# Designing an antibody against a HicA family toxin

The target is a HicA family toxin from a type II toxin-antitoxin system of Bacteroidota. The site is formed mainly by strands and loops, with charged side chains beside hydrophobic ones.

Target sequence: MFKYTKHSLKKIEALLEAQGYKVRYEKGSFQSGYCIVENRKIAVINRFFDTEGRINTLLEILGTIEVDETQFEDPKQLKFYRDLQRMGAPEDSTEEEPTEETAEP

Starting antibody Fv: VH: EVQLVESGGGLVQPGGSLRLSCAASGYTFTSSAINWVRQAPGKGLEWVGWIYAGSGRTTYAADFKRRFTFSLDTSKSTAYLQMNSLRAEDTAVYYCAKEPPVSDPLLKGLDVWGQGTLVTVSS VL: DIQMTQSPSSLSASVGDRVTITCSASQDIDDRLNWYQQKPGKAPKVLIYFATTLQSGVPSRFSGSGSGTDFTLTISSLQPEDFATYYCQQDYYDVDTFGQGTKVEIK

Folding the sequences together gives this model.
Amino acid sequence: MFKYTKHSLKKIEALLEAQGYKVRYEKGSFQSGYCIVENRKIAVINRFFDTEGRINTLLEILGTIEVDETQFEDPKQLKFYRDLQRMGAPEDSTEEEPTEETAEP
Amino acid sequence: EVQLVESGGGLVQPGGSLRLSCAASGYTFTSSAINWVRQAPGKGLEWVGWIYAGSGRTTYAADFKRRFTFSLDTSKSTAYLQMNSLRAEDTAVYYCAKEPPVSDPLLKGLDVWGQGTLVTVSS
Amino acid sequence: DIQMTQSPSSLSASVGDRVTITCSASQDIDDRLNWYQQKPGKAPKVLIYFATTLQSGVPSRFSGSGSGTDFTLTISSLQPEDFATYYCQQDYYDVDTFGQGTKVEIK
């Protein structure tokens, strides 16, 4: 089960980094809470967001970019990404194993 | 020409108070954070904190939270450092320094510094 | 609190020497490391930001490398105007931190 923790935040940041994105937190005001420097693969998030706000923003960014699953070198990272995708796909949902998926990054 | 000019330093007794000013010119004041950095005689740089001129939000190093307060007068493009309950170890040159505009995520670092103002805390 | 440790604390070098200064962070700071130069009686001046990006107007003999916890400033051929104290600074966390400084002196 996914939880809004600093550990989960780091795991989501790593997904974007595996796609070649640099994640930065800056003081500026952004209408969507973030911006993307497309030609540099830089995702810039409002620094003043708390952990939950940062996670939700990164999940939104992750849903807007073109993800290449072959870039996920760690099988656990690929599994985590696919588990995140299932949270939005009702017909593709499988059993929820709360301890294994939430406890093993 | 982008400039930061500190003023308000001087001699003060322990327990006293002093307000430093950082007057900014040559750029859009509300686009950047102002950082305060101090340097005791013969010592290294110590970060005090910053204030973002666009919103007034602040962050302080732990040692200063209770005694030091940042403020702004945006009509004068000026940041202030209010120092209270001063101690001998607060003796230092106090610098203000600006960050690049927050709207440019490719720039960072403290790109313009003032000349510093000396604060001496002594009986 | 994040500690930034510079090494060495001081060094003596001659004009033309290659100089290397290191900065270690007590926690991962990604690439959020800046380098500053300070001459006696003067304010510091930024040399490098984002660990490797040279500030405009800074000579190309200065370079930065590293990410995570270990960073290096290199001066490829020391010039007379480079004798100064150098500081690293992290700006990754809410509270910024400077290293203690490295003094580069004339041999």

The target's strands contribute K22, R24, Y25 and E26, along with the hydrophobic C35, V37, I42 and V44. Its loops supply K27, G28, S29, F30, R40, R47 and F48, and a helix adds K10.

Antibody residues are marked HC (heavy chain) or LC (light chain) and numbered sequentially along each chain. All structures and binding effects described here are computed, and none has been measured. Each variant is made from and compared with the current lead, initially the starting Fv.

## 1. HC Y52E/R57V and LC D91Q

Problem: What does HC Y52E/R57V in CDR-H2 do together with LC D91Q in CDR-L3?

Solution: It is expected to hurt greatly. In the lead, HC Y52 lies against target K27, HC R57 rests on target F48, and the LC D91 backbone hydrogen-bonds to target R47. Smaller CDR-H2 side chains may cover this surface poorly, but the variant cannot be placed reliably, and no substitution can be singled out.

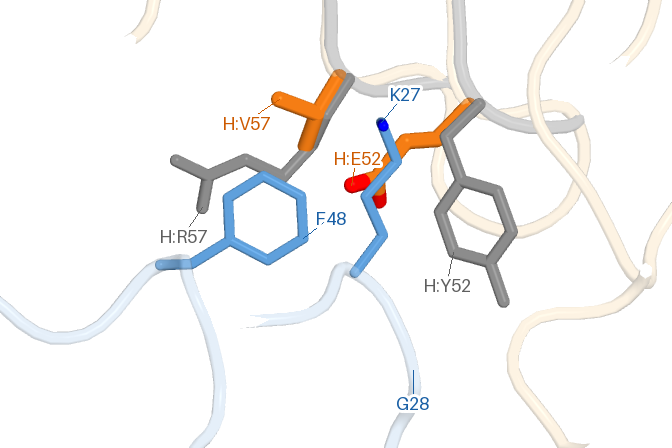
HC Y52E/R57V is overlaid on the earlier pose, with old side chains gray, new ones orange, and target K27, G28 and F48 blue. Dashes in these pictures mark polar contacts in a single prediction; the text goes by what most predictions agree on, which may be fewer bonds.

## 2. LC R32L

Problem: How does LC R32L in CDR-L1 fare?

Solution: This substitution is expected to hurt badly. The arginine forms a salt bridge with target E26, although it also sits near the positive target R47. No dependable pose emerges with leucine, which suggests that the bridge is worth more than relief from that repulsion.

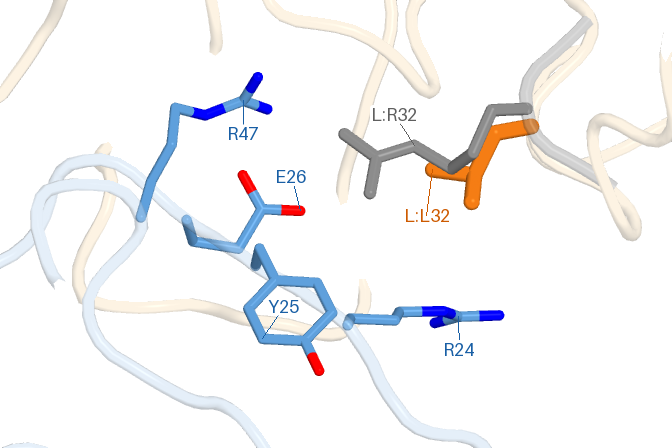
LC R32L is shown with target R24, Y25, E26 and R47.

## 3. HC A33Y

Problem: What follows from enlarging a CDR-H1 side chain with HC A33Y?

Solution: Little change is expected, and the lead stands. Both residues touch target K27, and tyrosine adds a hydrogen bond to its backbone. Elsewhere, LC R32 gains a bond to the target Y25 backbone while HC V102 loses target K27, so gains and losses may cancel.

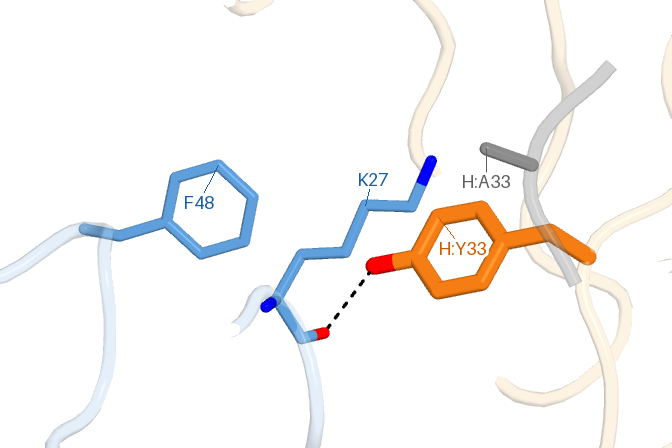
HC A33Y appears beside target K27 and F48.

## 4. LC T53S

Problem: What is the effect of LC T53S in CDR-L2?

Solution: It is expected neither to help nor to hurt, so the lead is unchanged. Neither residue makes lasting contact with the target, which may explain why losing a methyl group matters little.

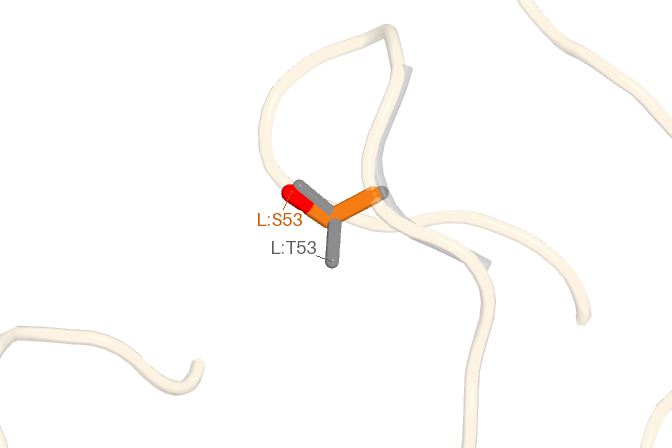
LC T53S is shown with no target residue close enough to draw.

## 5. HC S55N/P105L and LC T53S

Problem: What happens when HC S55N/P105L, in CDR-H2 and CDR-H3, accompanies LC T53S?

Solution: The combination is expected to help and becomes the current lead. HC P105 touches target V44 and hydrogen-bonds through its backbone to target R24. Leucine gives up that bond but spreads across target C35, V37 and V44, a hydrophobic patch suited to its branched side chain.

HC N55 also reaches target F48, which serine does not, and HC V102 gains target F30. Since LC T53S is neutral alone, the benefit probably comes from one or both HC substitutions.

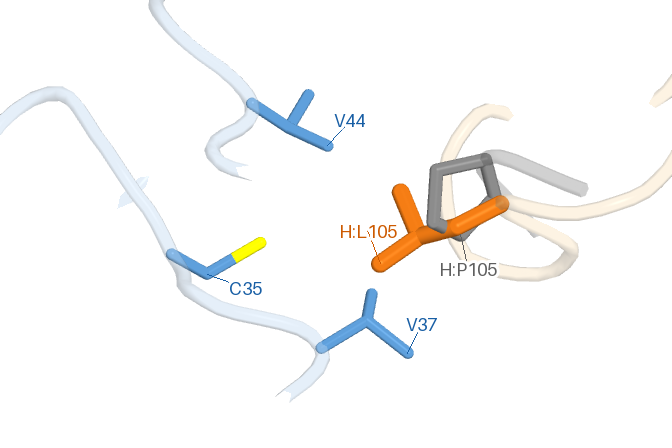
HC P105L is shown with target C35, V37 and V44.

## 6. HC E99Y/K108M and LC D31S

Problem: How does the design respond to HC E99Y/K108M in CDR-H3 with LC D31S in CDR-L1?

Solution: Together they are expected to hurt. Salt bridges disappear between HC E99 and target K27, HC K108 and target E26, and LC D31 and target K22. The new tyrosine still touches target K27, but the antibody shifts, and HC A33, W50 and Y52 all leave that lysine. New CDR-H1 contacts with target S29, F30 and F48 apparently fail to compensate.

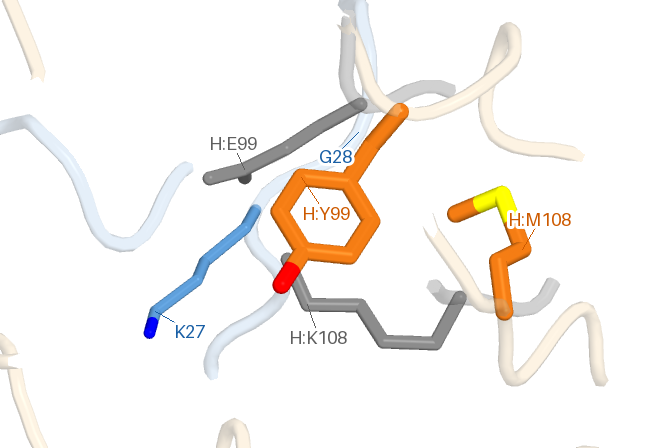
HC E99Y/K108M appears near target K27 and G28, with the old binder overlaid on the new pose.

## 7. HC Y52F and LC R32N/Y93G

Problem: What comes of HC Y52F with LC R32N/Y93G, spanning CDR-H2, CDR-L1 and CDR-L3?

Solution: Expect this set to hurt severely. In the lead, HC Y52 contacts target K27 and F48, LC R32 pairs with target E26, and the LC Y93 backbone bonds to target R47. The variant has no trustworthy pose. Losing the arginine is a plausible cause, given variant 2, but the other substitutions may contribute.

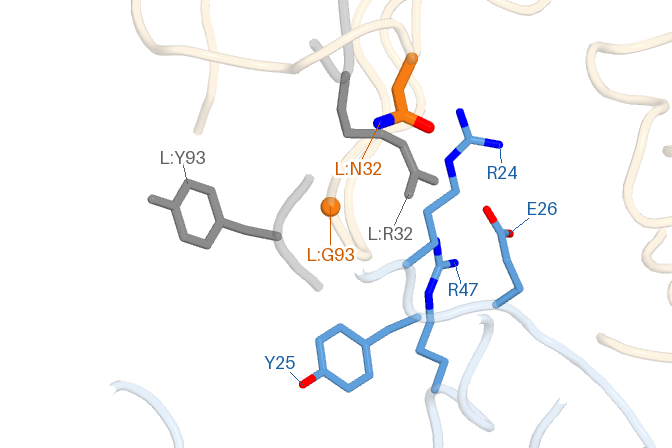
LC R32N/Y93G is shown with target R24, Y25, E26 and R47.

## 8. LC D31G/F50Y/D94F

Problem: How does LC D31G/F50Y/D94F, one substitution in each light-chain CDR, compare with the lead?

Solution: It is expected to hurt a great deal. In the lead, LC D31 pairs with target K22, LC F50 lies against target R24, and LC D94 grazes target R47. Removing two acids probably makes a poorer match for this basic surface, though the new pose is too uncertain to interpret.

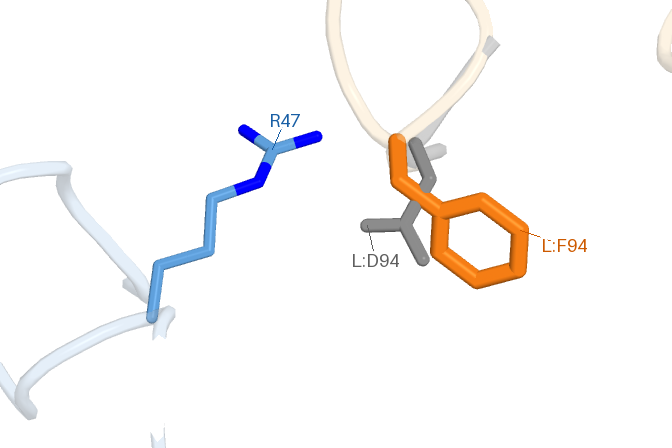
LC D94F is overlaid on the earlier pose beside target R47.

## 9. HC A53P

Problem: What does placing proline in CDR-H2 with HC A53P do?

Solution: The proline is expected to help, and it joins the current lead. Neither residue steadily touches the target, so contacts do not explain the gain. Proline restricts backbone motion and might steady the loop that presents HC Y52 and N55.

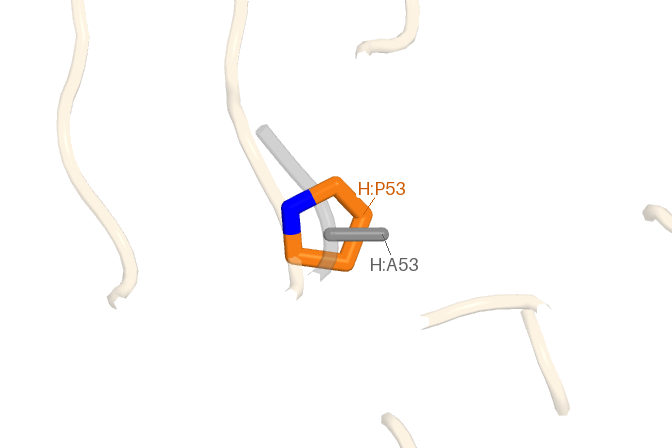
HC A53P is shown with no target residue within drawing range.

## 10. HC V102G and LC Y92T/Y93F

Problem: What results from HC V102G in CDR-H3 plus LC Y92T/Y93F in CDR-L3?

Solution: These substitutions are expected to hurt sharply. HC V102 nestles against target E26, K27, G28 and F30, while both LC tyrosines bond to target R47 through their backbones. Glycine cannot fill the valine's space, and CDR-L3 may change shape. Without a reliable pose, both explanations remain tentative.

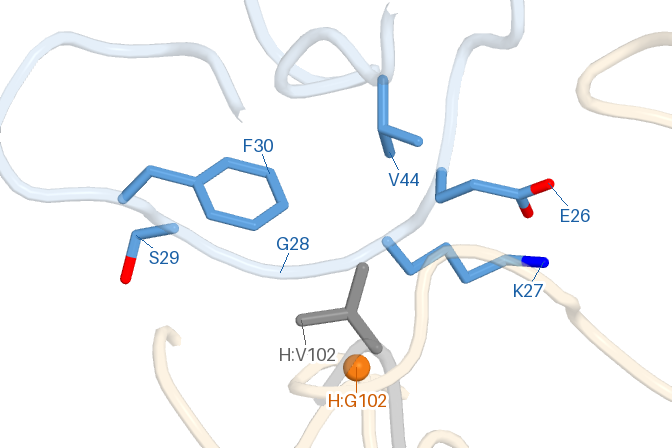
HC V102G is overlaid on the earlier pose with target E26 through F30 and V44.

## 11. HC K108G/D111N and LC D96M

Problem: How do HC K108G/D111N in CDR-H3 and LC D96M in CDR-L3 affect the design?

Solution: They are expected to help, and all three enter the current lead. HC K108 pairs with target E26 but sits near the positive target K27, and glycine removes both attraction and repulsion. HC residue 111 has no steady target contact before or after, while LC M96 newly brushes target K27.

LC R32 gains a bond to the target Y25 backbone, whereas HC V102 loses target K27 and LC Y93 loses its bond to target R47. Less charge crowding may contribute, but variant 6 also removes HC K108 and fares worse, so the credit stays with the group.

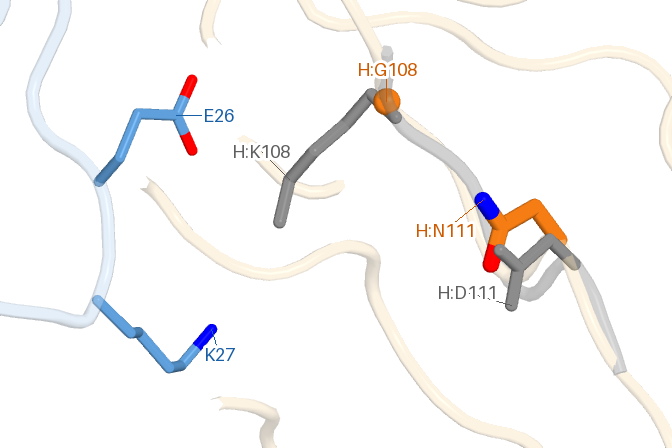
HC K108G/D111N is shown with target E26 and K27.

## 12. HC A33S/W50D and LC R32Q

Problem: What happens with HC A33S/W50D, in CDR-H1 and CDR-H2, alongside LC R32Q?

Solution: The trio is expected to hurt greatly. HC S33 adds a hydrogen bond to target K27, and HC D50 adds a salt bridge to it. However, the tryptophan's broad contact with target K27 and F48 is gone, and LC Q32 loses the arginine's bonds to target Y25 and E26. The new polar contacts seem a poor trade for those losses.

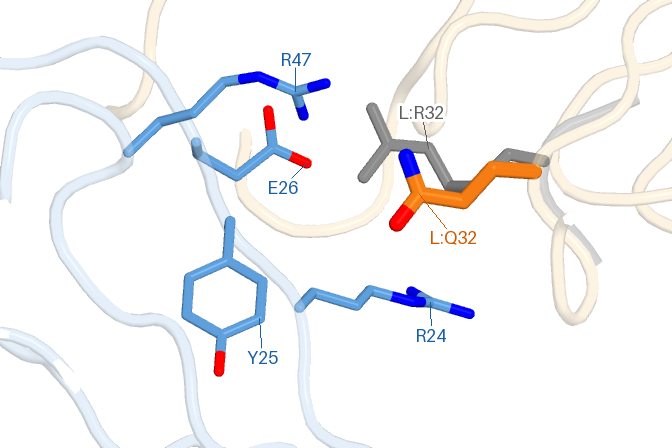
LC R32Q appears with target R24, Y25, E26 and R47.

## 13. HC Y52F

Problem: How does HC Y52F in CDR-H2 fare by itself?

Solution: Removing just this hydroxyl is expected to hurt badly. Tyrosine contacts target K27 and F48, whereas phenylalanine contacts target K27 and G28. HC V102 also loses target E26, and HC L105 loses target F30. The hydroxyl may help position the ring, although it shows no hydrogen bond to the target.

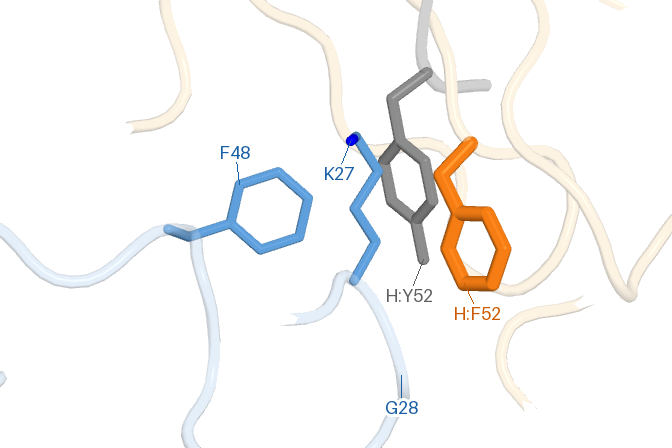
HC Y52F is shown with target K27, G28 and F48.

## 14. LC Y92S

Problem: What is the effect of LC Y92S in CDR-L3?

Solution: Serine is expected to hurt here. The backbone hydrogen bond to target R47 fades to a glancing contact, and LC R32 loses its bond to target Y25. HC E99 and V102 also fit less closely against target K27 and E26, respectively. Serine has the same backbone atoms as tyrosine, so the ring probably helps hold them in place.

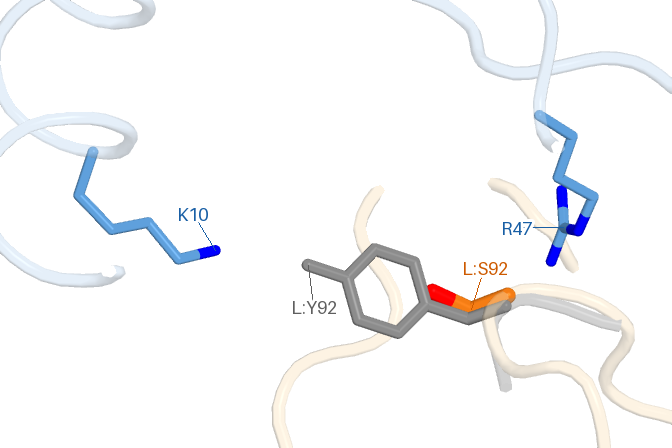
LC Y92S appears with target K10 and R47.

## 15. HC R57Y/L106G and LC D94T

Problem: What follows from HC R57Y/L106G, in CDR-H2 and CDR-H3, with LC D94T in CDR-L3?

Solution: This combination is expected to hurt severely. HC Y57 keeps the arginine's contact with target F48, but HC G106 hardly reaches target R40, where leucine rests. LC T94 loses the salt bridge that aspartate makes with target R47 in the current lead. The antibody also shifts and HC L105 leaves target F30, so several losses may add up.

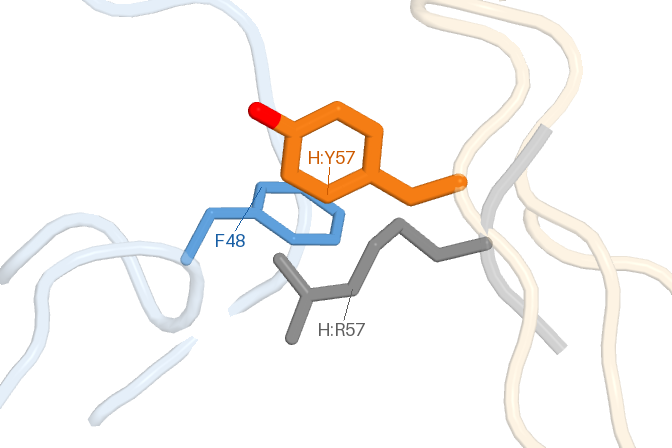
HC R57Y is shown beside target F48.

## 16. HC L106Y and LC D30N/R32K

Problem: How does HC L106Y in CDR-H3 combine with LC D30N/R32K in CDR-L1?

Solution: Expect it to hurt a great deal. HC Y106 keeps contact with target R40, adds a hydrogen bond to it and reaches target I42. LC N30, however, trades a salt bridge with target K22 for a hydrogen bond to target E17. LC K32 leaves target Y25 and E26 for the target V23 backbone, near the positive target R24.

The shifted pose pairs LC D28 with target K10 but breaks the bond from LC Y92 to target R47. In this combination, at least, lysine does not appear to stand in for arginine.

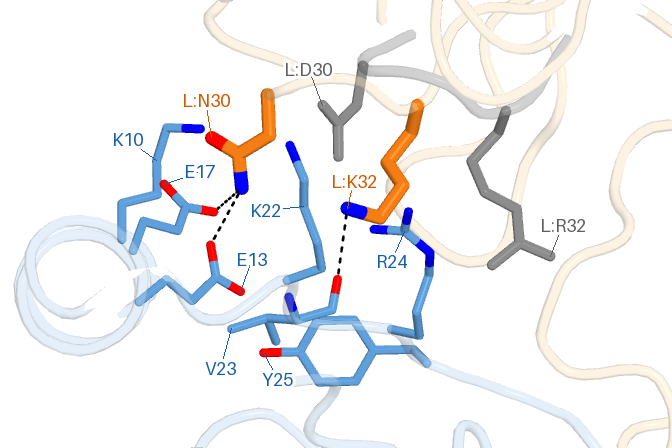
LC D30N/R32K is shown with target residues including E17, K22, V23, R24 and Y25.

## 17. HC E99D

Problem: What does shortening a CDR-H3 acid with HC E99D do?

Solution: Small as it is, the substitution is expected to hurt greatly. Aspartate keeps the salt bridge to target K27 but loses glutamate's close packing with it, while LC D91 gains a backbone bond to target R47. The extra methylene probably lets glutamate supply both charge and fit.

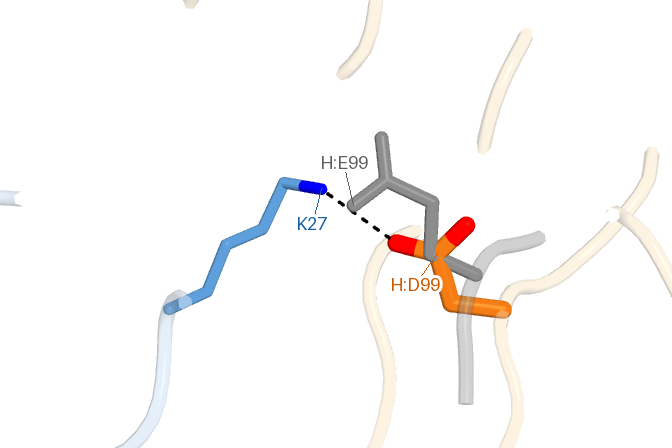
HC E99D appears beside target K27.

## The resulting design

Variant 11 is the best overall, carrying HC A53P/S55N/P105L/K108G/D111N and LC T53S/D96M. Together these are expected to help greatly relative to the start, and the interface is modelled with confidence.

Final Fv: VH: EVQLVESGGGLVQPGGSLRLSCAASGYTFTSSAINWVRQAPGKGLEWVGWIYPGNGRTTYAADFKRRFTFSLDTSKSTAYLQMNSLRAEDTAVYYCAKEPPVSDLLLGGLNVWGQGTLVTVSS VL: DIQMTQSPSSLSASVGDRVTITCSASQDIDDRLNWYQQKPGKAPKVLIYFATSLQSGVPSRFSGSGSGTDFTLTISSLQPEDFATYYCQQDYYDVMTFGQGTKVEIK

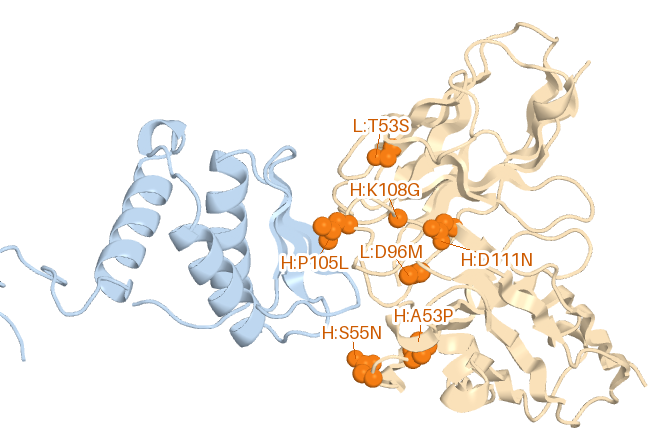
The whole final complex shows the target in pale blue and the binder in pale orange, with side chains that differ from the start as orange spheres.

## What this target wants from a binder

Around target K27 and F48, the predictions favor aromatic cover from HC W50 and Y52, with the full reach of HC E99 to pair with the lysine. HC N55 and R57 flank the phenylalanine. In CDR-H3 they favor hydrophobic side chains: HC V102 against target G28 and F30, HC L105 across target F30, C35, V37 and V44, and HC L106 along target R40.

On the light chain, they favor arginine at LC 32 for target Y25 and E26, and acids at LC 30, 31 and 94 for target K22, R24 and R47. Tyrosine at LC 92 appears to support a backbone bond to target R47. Proline at HC 53 is favored without direct contact, and HC G108/N111 with LC M96 is favored as a set.

The predictions argue against replacing LC R32, shrinking LC Y92, or giving up established packing and salt bridges for new polar contacts. Near target K27, even the conservative HC Y52F and HC E99D are expected to be costly.